# Nanobody substitutions against a bacterial SMI1/KNR4 family protein

The target is a bacterial SMI1/KNR4 family protein.

Target sequence: MNYLEFIEKAVTQDKRNVFSNYDGALDFVPNDLKAFYKKYNPSDVEINSVRFSPAEKLAAIQEEYSYLNAQFIFATCNGDPIFLHDGLVYTAPHGVNNPKWELLAKDINTYFSSLVVKSFS

Starting nanobody, numbered sequentially along the chain: QVQLVESGGGVVQAGGSLRLSCAASGSDFITLAMAWYRQAPGNVRRLVAAIARRIPYINYEDSVRGRFTISRDNAENTVSLQMNSLKPEDTAIYYCNVTFFREDNGEVRESWGQGTQVTVSS

All structures and binding changes here are computed predictions, not measurements.

## N59→D and T99→S

This mutant outperforms the starting design in predicted binding and becomes the reference. The start has no reliable placement, whereas the mutant docks with D59 in CDR2 grazing target Q13, and S99 in CDR3 grazing target V11 and K15. Such light contacts do not explain the gain.

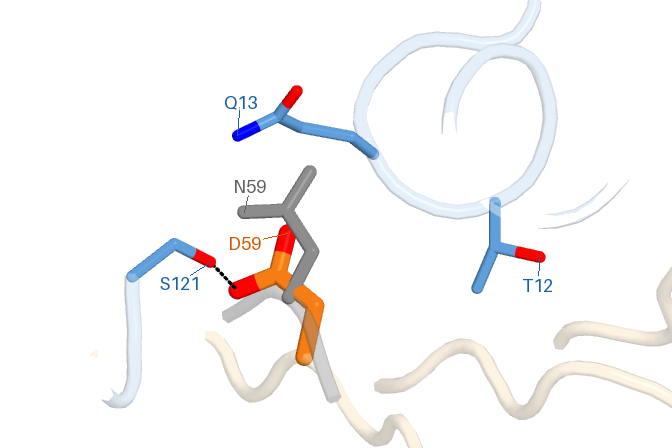
N59→D near target T12 and Q13, with the old side chain gray, the new one orange and target residues blue. Here and below, any dashes link polar atoms that lie close in one sampled model; the text counts only contacts that most of the models share.

## T31→N, L32→H, D59→Y and G106→Y

These substitutions across the CDRs greatly weaken predicted binding. In the reference, L32 rests against target I7, E8 and V11, while the other three positions only skim the surface. The mutant has no dependable pose. Polar histidine may suit that partly hydrophobic patch poorly, though its effect is not isolated.

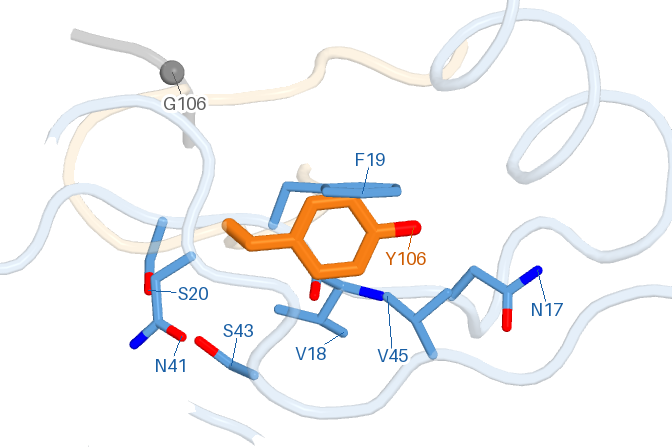
G106→Y, overlaid on the reference pose, near target V18, F19 and S20.

## A33→L and G106→L

By the model's reckoning, this mutant is a far weaker binder than the reference. A33 previously sits against target T12 and G106 brushes the surface around target N21, K39 and Y40; with leucines, no convincing placement remains. Either site may lack room for the larger side chain.

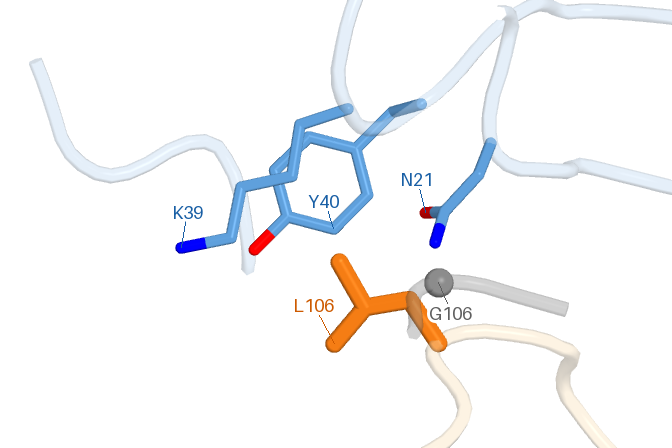
G106→L beside target N21, K39 and Y40.

## L32→I, R53→K, I55→S and Y57→R

Predicted binding falls far short of the reference. Beforehand, I55 lies against target E5, K9 and V116, and Y57 against K9, T12 and Q13; afterward, the docking is uncertain. The substitutions at 32 and 53 are conservative, so likelier causes are serine's lost nonpolar surface or arginine's positive charge near target K9.

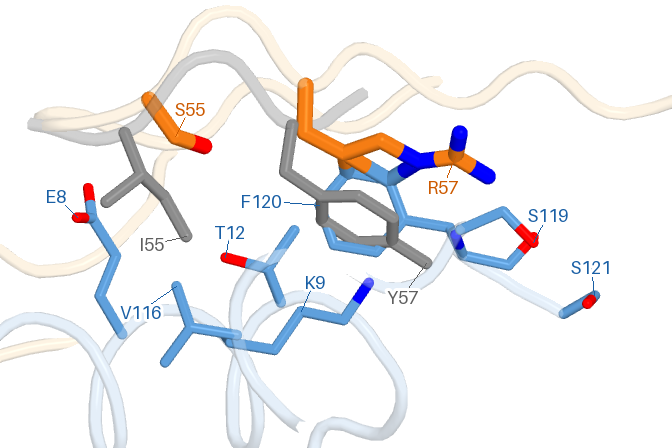
Y57→R and I55→S near target E8, K9, T12 and V116.

## R53→I, D59→N, E107→G and E110→D

These CDR2 and CDR3 substitutions strengthen predicted binding, and all carry into the new reference. Faint contacts give way to hydrogen bonds: from the I53 backbone to target E8, from the restored N59 to the target Q13 backbone, and between the backbones of G107 and target K39. Glycine's flexibility may permit that close approach.

D110 keeps the salt bridge to target K15 but loses glutamate's packing there. Binder A50 gains contact with target T12, while V108 leaves target V11. No single substitution can take the credit.

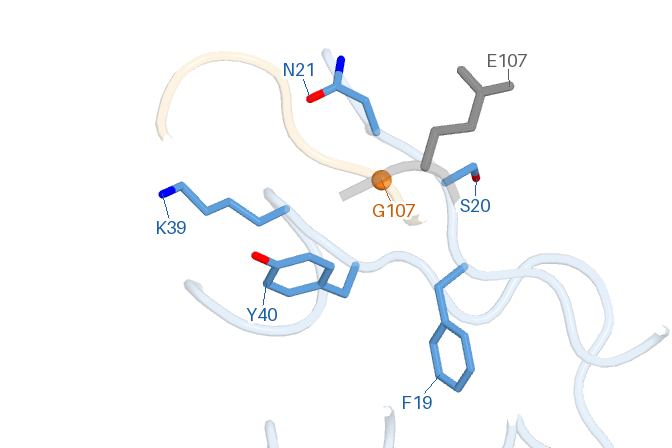
E107→G near target F19, S20 and K39.

## A33→I and G107→D

The model rates this mutant a much weaker binder than the reference. I33 reaches target V11 as well as T12, but D107 loses the backbone bond to target K39 and merely grazes F19. Despite some new contacts elsewhere, binder A50 and A52 come off target T12, and Y37 off K15. Crowding near T12 and the loss of glycine are both plausible causes.

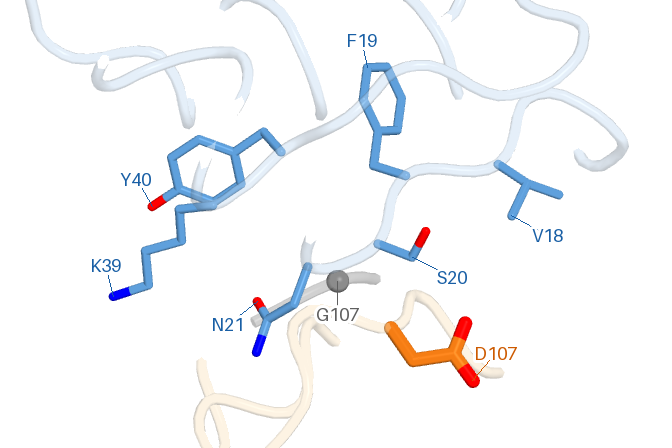
G107→D beside target F19, S20 and K39.

## L32→T and I51→T

This mutant's predicted binding parallels the reference, which stays in place. T32 meets target E8 as leucine does, position 51 remains at the fringe of target T12, and binder N59 adds a hydrogen bond to the T12 backbone. The smaller, more polar side chains appear tolerable here.

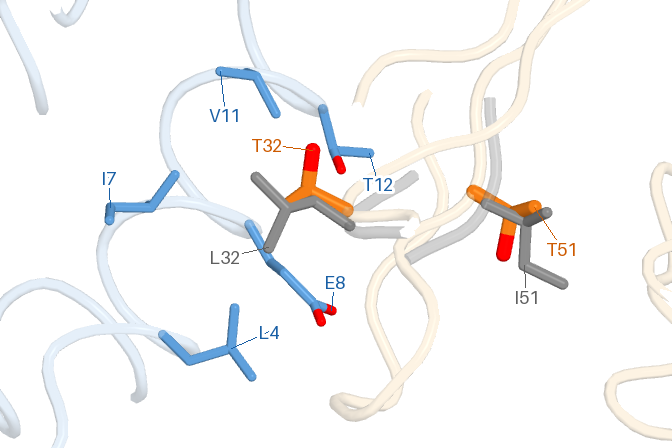
L32→T and I51→T near target E8, V11 and T12.

## S99→A and F101→V

This CDR3 pair strengthens modelled binding and joins the reference. A99 only brushes target V11, where serine sits closer, and V101 keeps target Y40 while giving up phenylalanine's contact with L4. Binder N59 gains a hydrogen bond to the target T12 backbone, but so it does in the previous mutant, without benefit. The contacts leave the improvement unexplained.

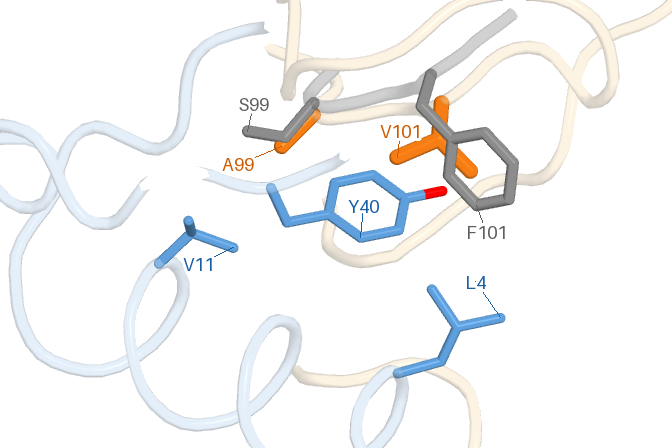
F101→V and S99→A near target L4, V11 and Y40.

## L32→I and I53→N

By the model's reckoning, this mutant is a stronger binder, and it becomes the reference. I32 adds target I7 to the existing E8 contact, perhaps because its branching fits the helix better. N53 retains the backbone hydrogen bond to target E8, which needs no hydrophobic side chain.

Binder R54, I55 and N59 gain packing against target L4, E8 and T12 respectively, while A33 loses T12 and A52 loses E8. The benefit may come from this wider resettling.

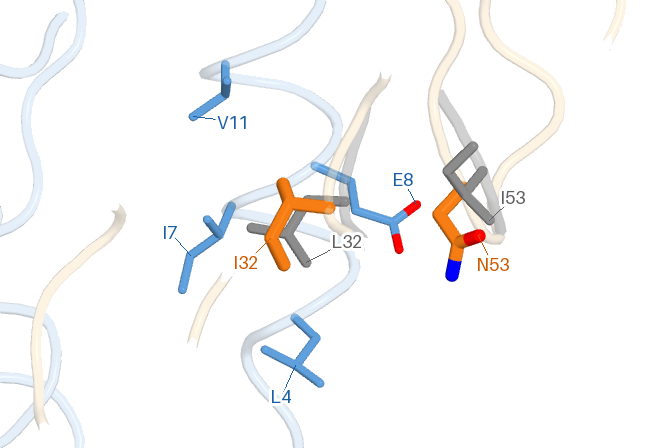
L32→I and I53→N beside target L4, I7, E8 and V11.

## I32→V and G107→F

This mutant underperforms the reference in predicted binding. The shorter V32 keeps target E8 but no longer reaches I7. F107 leans on target S20 instead of bonding to the K39 backbone. Binder V108 also loses its backbone bond to target F19, and V101 its contact with Y40; new packing of D110 on target K15 apparently does not compensate.

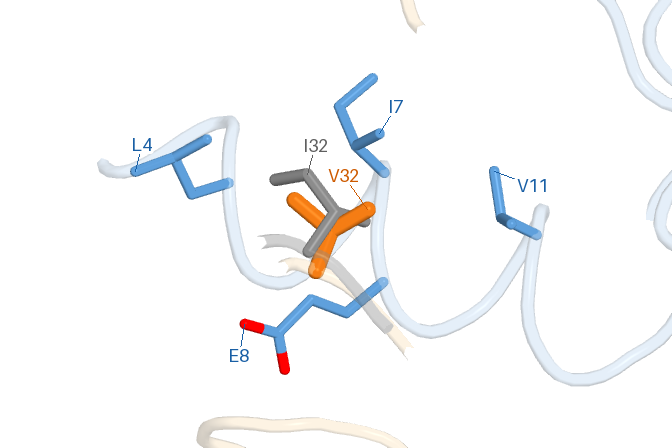
I32→V beside target I7 and E8.

## R54→Y and Y57→R

These CDR2 substitutions sharply weaken predicted binding. In the reference, R54 lies against target L4 and E8 and forms a salt bridge with E8, which tyrosine cannot do. Arginine at 57 replaces an aromatic ring with a positive charge near target K9. Either change could explain why the mutant finds no reliable pose.

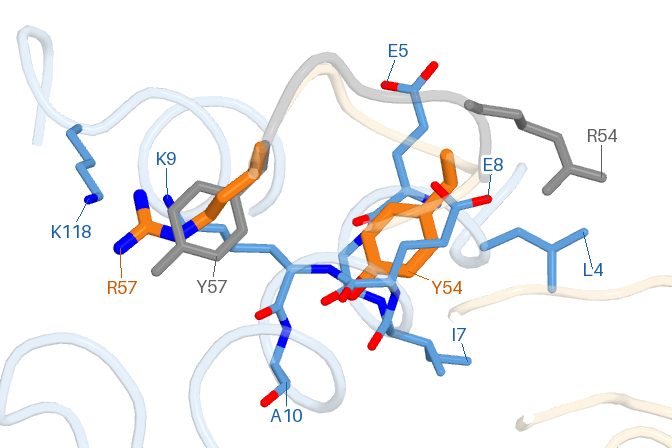
R54→Y and Y57→R, overlaid on the reference pose, near target L4, E8 and K9.

## I32→T and G106→K

The model judges this mutant a far weaker binder than the reference. It docks differently: position 32 leaves target I7 and E8 for a glancing contact with target E102, and position 106, formerly near target N21 and K39, has no stable partner. Since T32 is tolerated in an earlier background, lysine is the more suspect change.

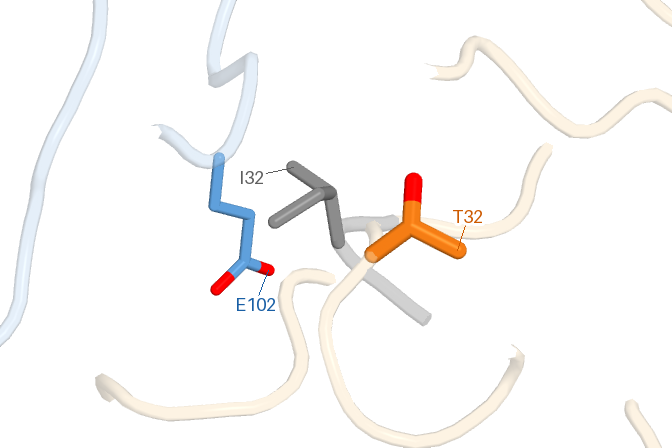
I32→T near target E102, with the reference binder overlaid on the new pose.

## I32→T, N53→H, A99→K and R102→I

Computed binding trails the reference by a wide margin. With no trustworthy placement, the contacts of I32 with target I7 and E8, and of N53 with E8, can no longer be traced. A long, charged lysine at 99 may fit badly beside target V11, but the causes cannot be separated.

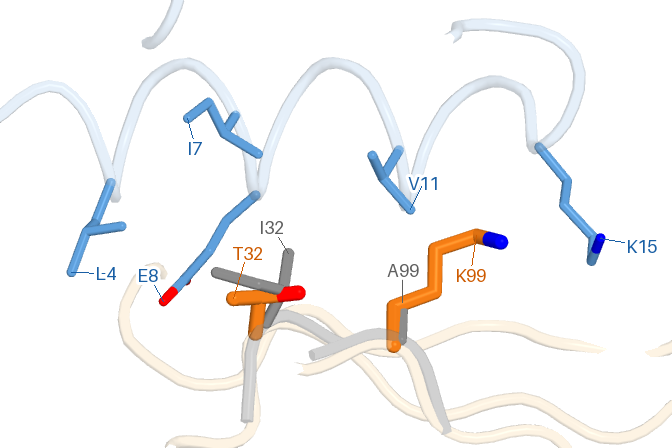
I32→T and A99→K, overlaid on the reference pose, near target I7, E8, V11 and K15.

## I32→K, Y57→W, G106→S and G107→Q

Together, these CDR substitutions severely weaken predicted binding. The reference has I32 and Y57 against the target helix and G107 bonded to the target K39 backbone; the mutant has no clear docking position. Added charge at 32, a larger ring at 57 and a less flexible CDR3 could each contribute.

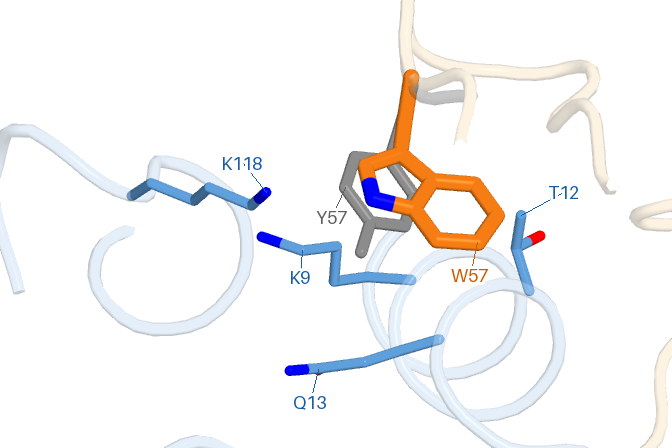
Y57→W, overlaid on the reference pose, near target K9, T12 and Q13.

## N105→F and G107→N

By the model's estimate, this mutant binds more weakly than the reference. Both positions trade target K39 for the neighbouring surface: F105 meets target N21, while N107 rests on S20 and bonds to the N21 backbone. Binder G106 also bonds to N21, but E103 loses its hydrogen bond to target K39 and V101 leaves Y40. This suggests that K39 and Y40 are the more valuable partners.

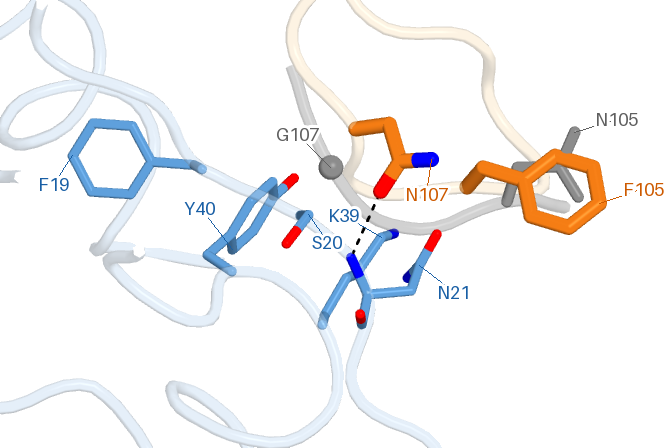
G107→N and N105→F near target S20, N21, K39 and Y40.

## N53→P and G107→E

This mutant greatly underperforms the reference in predicted binding. The pose shifts, and positions 53 and 107 lose their backbone bonds to target E8 and K39 without finding lasting replacements. Binder I32, I55 and N59 also lose contacts along the helix. Proline lacks a backbone NH and may distort CDR2, while glutamate at 107, compatible with docking earlier, may add to the loss.

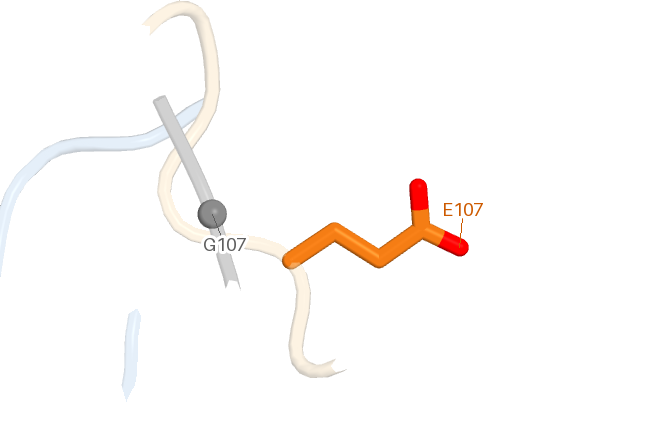
G107→E, with the reference binder overlaid on the new pose and no target residue close enough to draw.

## The final design and what the target wants

The best design is the reference established by L32→I and I53→N, with predicted binding far better than the start and a confidently modelled interface. Its net substitutions are L32→I, R53→N, T99→A, F101→V, E107→G and E110→D.

Final sequence: QVQLVESGGGVVQAGGSLRLSCAASGSDFITIAMAWYRQAPGNVRRLVAAIANRIPYINYEDSVRGRFTISRDNAENTVSLQMNSLKPEDTAIYYCNVAFVREDNGGVRDSWGQGTQVTVSS

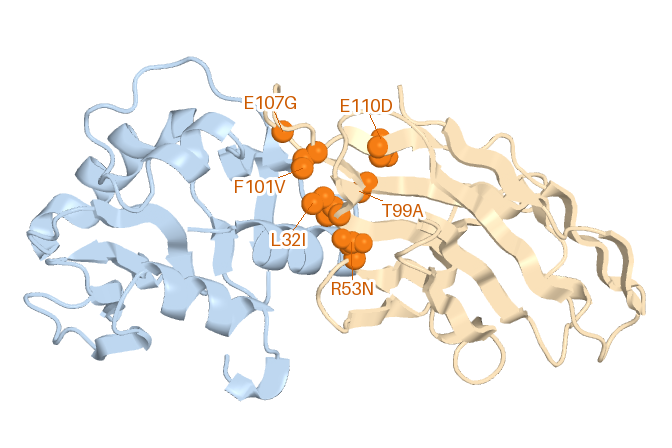
The final complex, with the target pale blue, the binder pale orange and side chains that differ from the start as orange spheres.

Every mutant combines substitutions, so preferences at single positions are inferences. Along the target helix from L4 to Q13, the predictions favor branched hydrophobic residues at binder 32 and 55, arginine at 54 to pair with target E8, tyrosine at 57, and asparagine at 59 to bond to the target T12 and Q13 backbone. The binder backbone at 53 to 55 should stay free to bond to target E8. Target K15 suits an acidic residue at binder 110, supported by framework Y37 and W112.

In CDR3, the predictions favor valine at 101 against target Y40 and glycines at 106 and 107, with backbone bonds from E103 and G107 to target K39 and from V108 to target F19. They disfavor combinations that replace either glycine or Y57, enlarge A33, put proline at 53, or place lysine at 32 or 99.